# Shaping an antibody against a nucleotidyltransferase domain protein

Our target is a nucleotidyltransferase domain-containing protein from an Acidobacteriota bacterium. The site combines loops with neighboring strands and helices, and it mixes charged side chains with hydrophobic ones.

Here is the target: MPSPAPNGSSPSLAVKSNNQAAVERAVRGWARQVGDRHPEVRRIVWFGSRVHGIPAPGSDVDLCLVLAHSDKPFRERIGDYLPFGFPVGLDLFPYTLGELDRLRLEHPSWHRALTSGVDLMPLADDARG

And here is our starting antibody Fv: VH: QVQLQESGPGLVKPSETLSLTCTVSGGSINDYLWSWIRQPPGKGLEWIGYIYSSGTTSYNPSLRSRVTISVDTSKNQFSLKLSSVTAADTAVYYCARHLKRERWRSLAFDIWGQGTMVTVSS VL: DIQMTQSPSSLSASVGDRVTITCQASQDVIKGLNWYQQKPGKAPKLLIYDATSLQTGVPSRFSGSGSGTDFTFTISSLQPEDIATYYCQQYYGDPFTFGLGTKVDIK

Backbone model:
Amino acid sequence: MPSPAPNGSSPSLAVKSNNQAAVERAVRGWARQVGDRHPEVRRIVWFGSRVHGIPAPGSDVDLCLVLAHSDKPFRERIGDYLPFGFPVGLDLFPYTLGELDRLRLEHPSWHRALTSGVDLMPLADDARG
Amino acid sequence: QVQLQESGPGLVKPSETLSLTCTVSGGSINDYLWSWIRQPPGKGLEWIGYIYSSGTTSYNPSLRSRVTISVDTSKNQFSLKLSSVTAADTAVYYCARHLKRERWRSLAFDIWGQGTMVTVSS
Amino acid sequence: DIQMTQSPSSLSASVGDRVTITCQASQDVIKGLNWYQQKPGKAPKLLIYDATSLQTGVPSRFSGSGSGTDFTFTISSLQPEDIATYYCQQYYGDPFTFGLGTKVDIK
């Protein structure tokens, strides 16, 4: 079964992918790099249709980044965390802990969406007893 | 074997600037997060701030207006300046390295200096 | 700030006893909590990181458990060299904050 080669060496046009395994590898690789480079990032949650539903072809990846602090307004943070050459579109939501606490109180449905997904930064091998 | 050594004046007058240097030996300062922590005599521990080898900092908000942490990678050192000191700043000051693990997010303090006592007194 | 409430503030126990220290965070810190030992006149020494992971070279009688807001540190069989003050510390939020410490003595 030949699959199309990943287009990582191609121009970075937004060619959306149906290959969920390739998207998962890209998301997890990105999360590792962000965690390594950005100590202010304390949690990354992957949410939205690719986690909870049946994704449409080429659906964006939705990512909440939990920041311990930020000296930037929300919109100015996004560029600090964007990867180069990602296989699908990314929606990044880099909130501080204080902002997430306000969202929990003022916009609880949105807070639930942001935090009810897959944790991409597990702290330890987790064998829950 | 990585070792950390604090150095600087042990006595500082009120309103002046406390200045300390942490020298890293047996390893590189690069690619680690480095912190200053203090402990008043007989009391608990207070985190002052960290610096990443790239120069990115985070400071305890209670001290932010008075604190500067800097790194000099060519000397394998990082430094603390705390301005406008009072008697409340009397403490043992520690430098510490944050754990760098195969898992990319543990921020424990795995290596500490021996600490240096700084007294703020006229 | 995330406050860390550590209990008890002090305890005395006999050699061989099981010792338990608790730490409660004012907010969910997941597993972003560490335990340190400090002997008089010395720097703190890391024992447990990320709530449950034993630091290299630390005896196996030391352990940690918990997640979220409630954490426990245990010495399974207290030894004379374990006389020290123990601190929990969270790193999930800035500033990093410590508990006030638990002084452990031998009866």
């Amino acid at each position: 079964m030949p699959s199309p080669a990943p287009n990582g060496s191609s121009p970075s046009l937004a060619v959306k992918s149906n290959n969920q395994a390739a998207v998962e590898r890209a998301v997890r690789g990105w999360a590792r790099q962000v965690g390594d480079r950005h100590p202010e990032v304390r949690r990354i949650v992957w949410f939205g249709s690719r986690v909870h539903g049946i994704p449409a072809p080429g659906s964006d990846v939705d990512l909440c980044l939990v920041l311990a602090h930020s000296d930037k307004p929300f919109r100015e943070r996004i560029g600090d965390y964007l990867p180069f050459g990602f296989p699908v579109g990314l929606d990044l939501f880099p909130y501080t802990l204080g902002e997430l606490d306000r969202l929990r109180l003022e916009h609880p449905s949105w807070h639930r969406a942001l935090t009810s997904g897959v944790d991409l930064m597990p702290l330890a091998d987790d064998a829950r007893g | 074997q990585v070792q950390l050594q604090e150095s600087g004046p042990g006595l500082v007058k009120p309103s002046e600037t406390l200045s300390l240097t942490c020298t890293v030996s047996g390893g590189s300062i690069n690619d680690y997060l480095w912190s200053w922590i203090r402990q008043p005599p007989g009391k608990g521990l207070e985190w002052i701030g960290y610096i990443y080898s790239s120069g990115t900092t985070s400071y305890n908000p209670s001290l932010r207006s008075r604190v500067t942490i800097s790194v000099d990678t060519s000397k394998n050192q990082f430094s603390l300046k705390l301005s406008s000191v009072t008697a409340a700043d009397t403490a043992v000051y520690y430098c510490a390295r944050h754990l760098k693990r195969e898992r990319w997010r543990s921020l424990a303090f795995d290596i500490w200096g021996q600490g240096t006592m700084v007294t703020v007194s006229s | 700030d995330i406050q860390m409430t550590q209990s008890p503030s002090s305890l005395s126990a006999s050699v061989g006893d099981r010792v338990t220290i608790t730490c409660q965070a004012s907010q969910d810190v997941i597993k972003g909590l560490n335990w340190y030992q400090q002997k008089p006149g010395k720097a703190p020494k890391l024992l447990i990181y990320d709530a449950t992971s034993l630091q290299t070279g630390v005896p196996s009688r030391f352990s940690g458990s918990g997640s979220g807001t409630d954490f426990t540190f245990t010495i399974s069989s207290l030894q004379p060299e374990d006389i020290a003050t123990y601190y929990c510390q969270q790193y999930y939020g800035d500033p990093f904050t410590f508990g006030l410490g638990t002084k452990v003595d031998i009866k």

Every structure and binding effect we discuss is computed, not measured. Numbering is sequential along each chain. Binder residues carry VH or VL, and unlabeled residues belong to the target.

At the start, target R42 meets VH L107 and much of CDR-L3, including a salt bridge from VL D94. VH L33 and VH Y50 rest against P39, while CDR-H3 covers the stretch around P122.

## 1. VL K31W + VL Y92W

Predicted affinity falls sharply with VL K31W + VL Y92W. Beforehand, VL K31 lies against L123, while VL Y92 contacts R42, R43 and L97 and hydrogen-bonds to R42 through its backbone. Afterward, no reliable pose emerges. Two indoles may be too bulky here, but we cannot blame either alone.

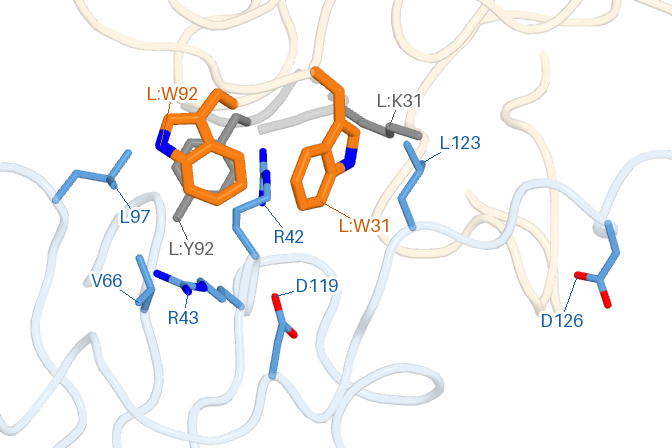
VL K31W + VL Y92W near R42, R43, L97 and L123, with old side chains gray, new ones orange and target residues blue. Only one of the repeated predictions is pictured each time, with dashes for its possible hydrogen bonds; only those that persist from model to model count as bonds in the text.

## 2. VL G93F

The sequence containing VL G93F is predicted to bind more loosely. This CDR-L3 glycine only grazes R42 and L97. Phenylalanine settles against L97, and VH R101 gains contact with A124. Added contacts don't explain a loss, though the loop may need glycine's flexibility.

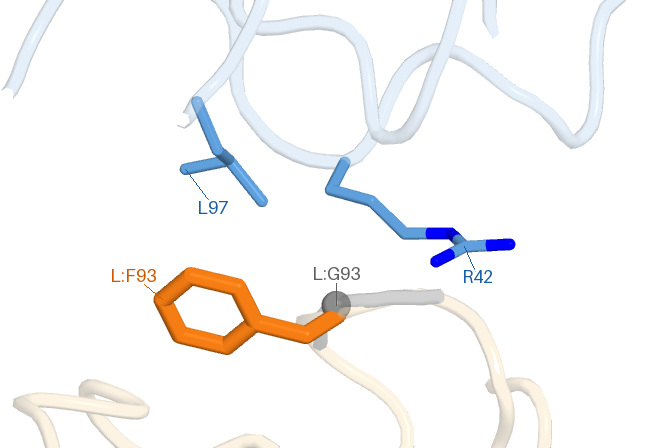
VL G93F beside target R42 and L97.

## 3. VH T57M + VH L107G

For this binder, VH T57M + VH L107G greatly hinders predicted binding. Originally VH T57 skims H69 and VH L107 leans on R42, whereas the variant cannot be placed with confidence. Removing the leucine side chain plausibly takes support from R42, although methionine could contribute to the loss.

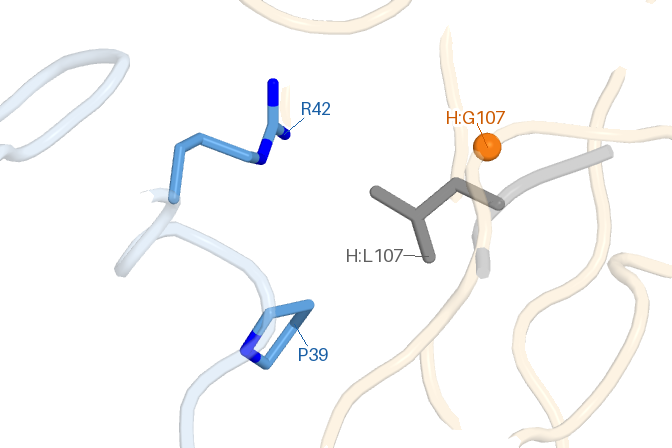
VH L107G near target P39 and R42, with the variant laid onto the earlier pose.

## 4. VH Y50W

The VH Y50W variant's computed affinity drops steeply. Tyrosine in CDR-H2 sits against P39, a favorable pairing of an aromatic face with a proline ring. Tryptophan gives no dependable pose, suggesting that its larger ring doesn't fit.

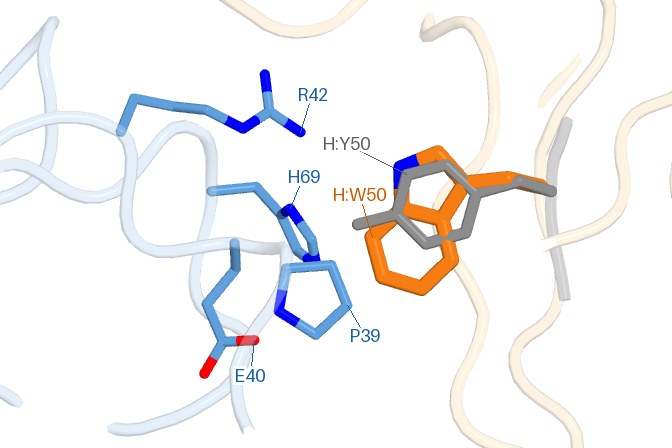
VH Y50W among target P39, E40, R42 and H69.

## 5. VL Y92F

With VL Y92F, the antibody is expected to bind less tightly. Phenylalanine keeps tyrosine's contacts and adds V66, but VL D94 loses its hydrogen bond to H69. Perhaps the hydroxyl indirectly helps position CDR-L3.

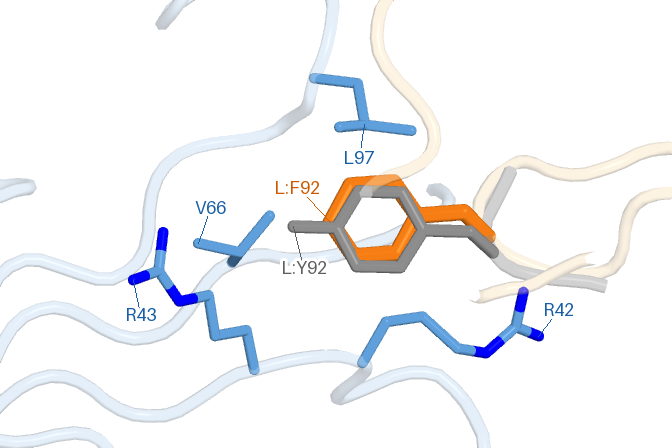
VL Y92F with target R42, R43, V66 and L97.

## 6. VH R105K

VH R105K hinders modelled binding. Arginine in CDR-H3 lies against M121 and L123, while lysine merely brushes P122 and L123. Since both are positive, the broad, flat guanidinium group probably matters beyond its charge.

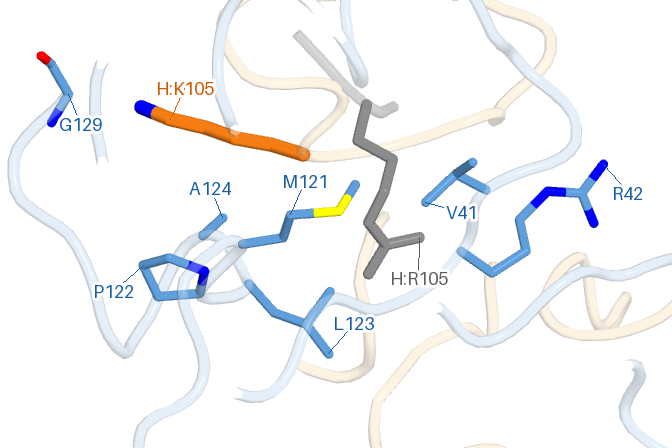
VH R105K near target M121, P122 and L123.

## 7. VH R103F + VL Y92L

Predicted affinity decreases for VH R103F + VL Y92L. VH R103 hydrogen-bonds to the P122 backbone and touches A124. Phenylalanine cannot donate that bond and meets R32 instead. VL L92 retains contact with R42 and L97 but loses R43 and the backbone bond to R42. The pose also shifts, so the cause is hard to assign. Our starting design remains the running best.

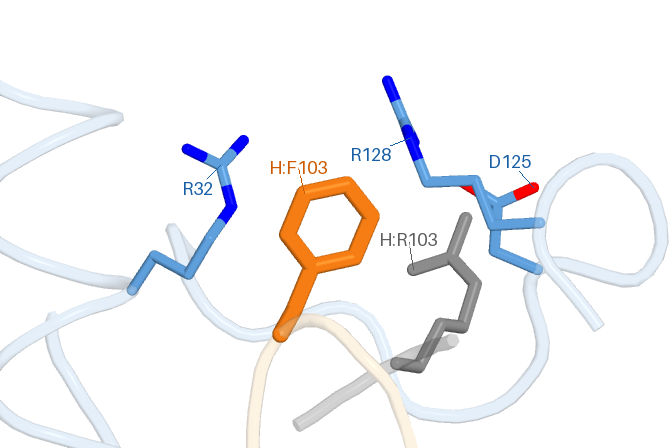
VH R103F near target R32, D125 and R128, with the old binder laid onto the new pose.

## 8. VL F96L

The sequence containing VL F96L is predicted to bind more tightly. Phenylalanine presses against R42, whereas leucine hardly reaches it, and VH Y50 gains a hydrogen bond to that arginine. The smaller side chain may give R42 room to find a polar partner. We carry this replacement forward in the running best.

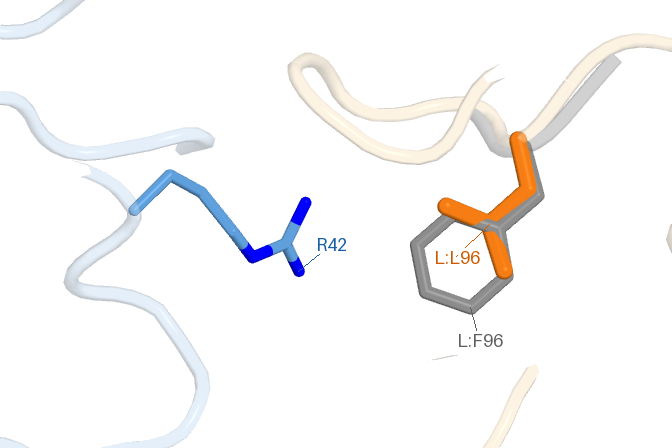
VL F96L beside target R42.

## 9. VH R101W

On this background, VH R101W hinders computed binding. Arginine makes only glancing contact with A124, and tryptophan finds no lasting partner. These contacts explain little, though an exposed hydrophobic ring may suit CDR-H3 poorly.

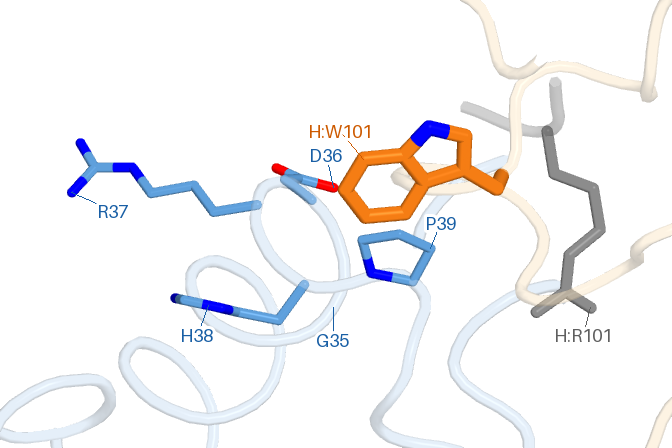
VH R101W with target G35 through P39, with the old binder laid onto the new pose.

## 10. VH T57N + VH R101V

The predicted affinity of VH T57N + VH R101V is lower. Asparagine skims H69 just as threonine does, while valine gives up arginine's faint touch on A124. Both replacements of VH R101 remove a positive charge, which might matter, but here we cannot exclude an effect of VH T57N.

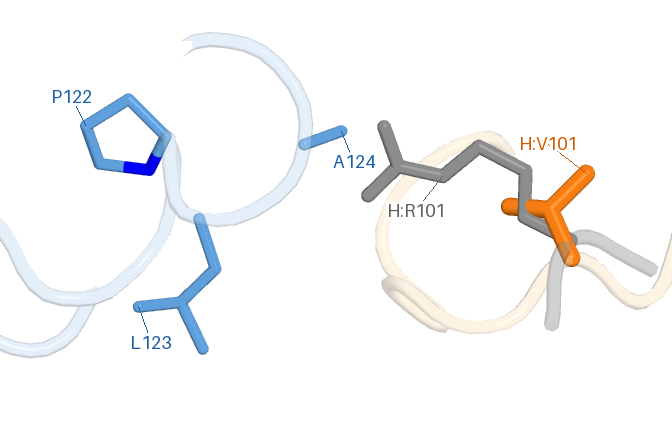
VH R101V near target P122, L123 and A124.

## 11. VH R103Y + VL G93E

With VH R103Y + VL G93E, the antibody is expected to bind far more loosely. In the running best, VH R103 sits near the similarly charged R32, and VL G93 lightly touches R42, A68 and L97. The variant has no trustworthy pose. Any relief of repulsion seems outweighed, possibly by crowding where glutamate replaces glycine.

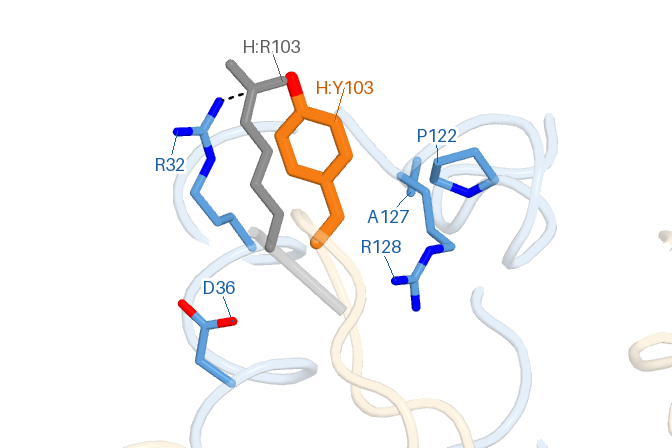
VH R103Y near target R32, D36 and P122.

## 12. VL I30L + VL D94H

VL I30L + VL D94H strongly hinders predicted binding. The contact at VL position 30 moves from R43 to L123. Histidine touches A68 and H69 but lacks aspartate's salt bridge to R42 and hydrogen bond to H69. VH Y50 also loses its bond to R42, and VL Y92 leaves R43.

There are gains: VH R64 forms a salt bridge with D71, VH R105 bonds to the G35 backbone, and the VL G93 backbone bonds to R42. They don't compensate, and the lost charge pair is our likeliest suspect.

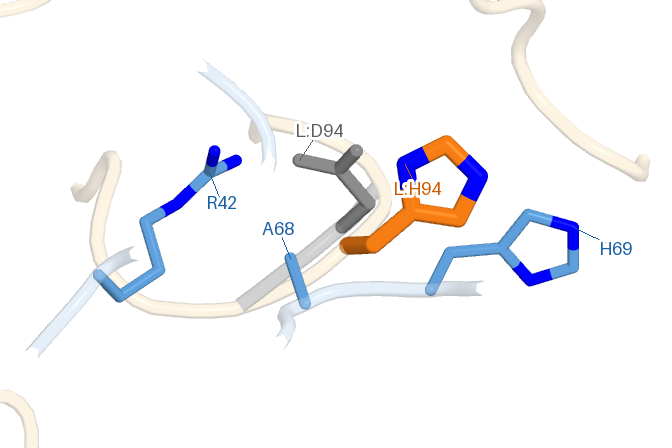
VL D94H with target R42, A68 and H69.

## 13. VL I30L + VL Y91W

Computed affinity rises with VL I30L + VL Y91W. This time leucine keeps isoleucine's contact with R43. Tryptophan preserves tyrosine's backbone bond to R42 and adds packing against R42 and L123, although VH W104 lets go of M121. A broad indole plausibly suits both arginine and leucine, but neither replacement is tested alone. Both join the running best.

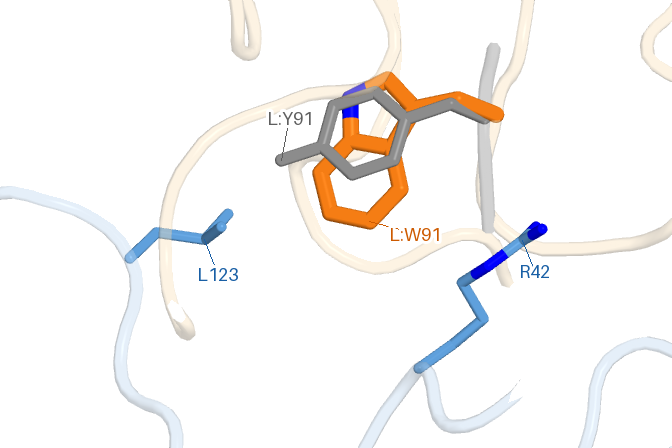
VL Y91W beside target R42 and L123.

## 14. VH L33F + VL S53R

The sequence containing VH L33F + VL S53R is predicted to bind much more loosely. Phenylalanine contacts P39 as leucine does. VL S53 has no stable partner, and arginine there just reaches D126 and G129. VH W104 even gains G35 and M121, so the contacts leave this large loss unexplained.

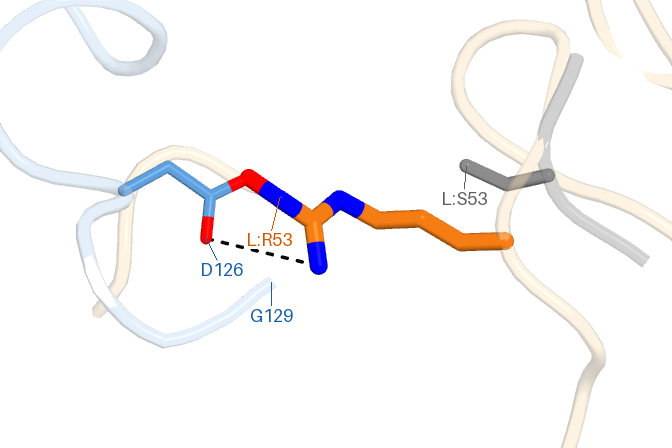
VL S53R near target D126 and G129.

## 15. VH G55D + VH L107F

For this binder, VH G55D + VH L107F helps predicted binding. Neither glycine nor aspartate at VH position 55 steadily engages the target. Phenylalanine keeps leucine's R42 contact and adds P39, so its ring may usefully span the two.

Elsewhere, VH T56 gains P39, VH W104 regains M121, and VL D50 meets L123. VH R103 leaves R32, easing a likely repulsion, while VL Y92 loses its backbone bond to R42. We keep both replacements without separating their effects.

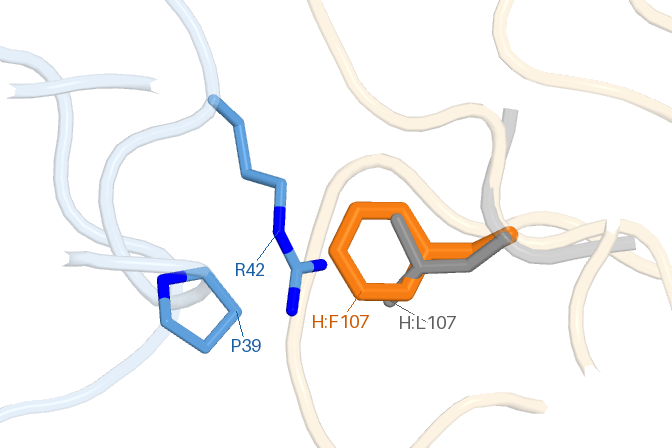
VH L107F beside target P39 and R42.

## What the target wants

Our overall best combines VH G55D + VH L107F with VL I30L + VL Y91W + VL F96L. Its interface is confidently modelled, and its predicted binding is far better than at the start.

Here is its sequence: VH: QVQLQESGPGLVKPSETLSLTCTVSGGSINDYLWSWIRQPPGKGLEWIGYIYSSDTTSYNPSLRSRVTISVDTSKNQFSLKLSSVTAADTAVYYCARHLKRERWRSFAFDIWGQGTMVTVSS VL: DIQMTQSPSSLSASVGDRVTITCQASQDVLKGLNWYQQKPGKAPKLLIYDATSLQTGVPSRFSGSGSGTDFTFTISSLQPEDIATYYCQQWYGDPLTFGLGTKVDIK

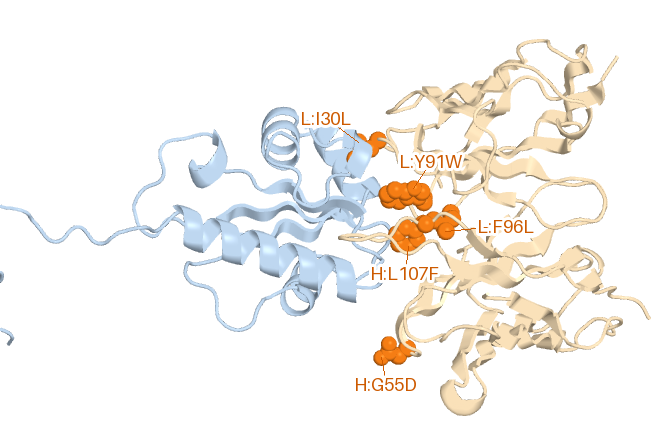
The whole final complex, with the target pale blue, the binder pale orange and side chains that differ from the start as orange spheres.

The predictions favor surrounding target R42 with a negative charge at VL 94 and aromatic rings at VL 91, VL 92 and VH 107, while preferring leucine to phenylalanine at VL 96. They favor covering P39 with VH L33, VH Y50 and VH F107. Around this core, VL L30 meets R43, VH W104 covers M121 and P122, and VH R105 now bonds to the backbones of G35 and D36.

They also favor keeping tyrosine at VH 50 and VL 92, glycine at VL 93, and arginine at VH 101 and VH 105. So avoid assuming that a similar side chain is interchangeable, or that more contact means tighter predicted binding. Added bulk appears most welcome where it links R42 to P39 or L123.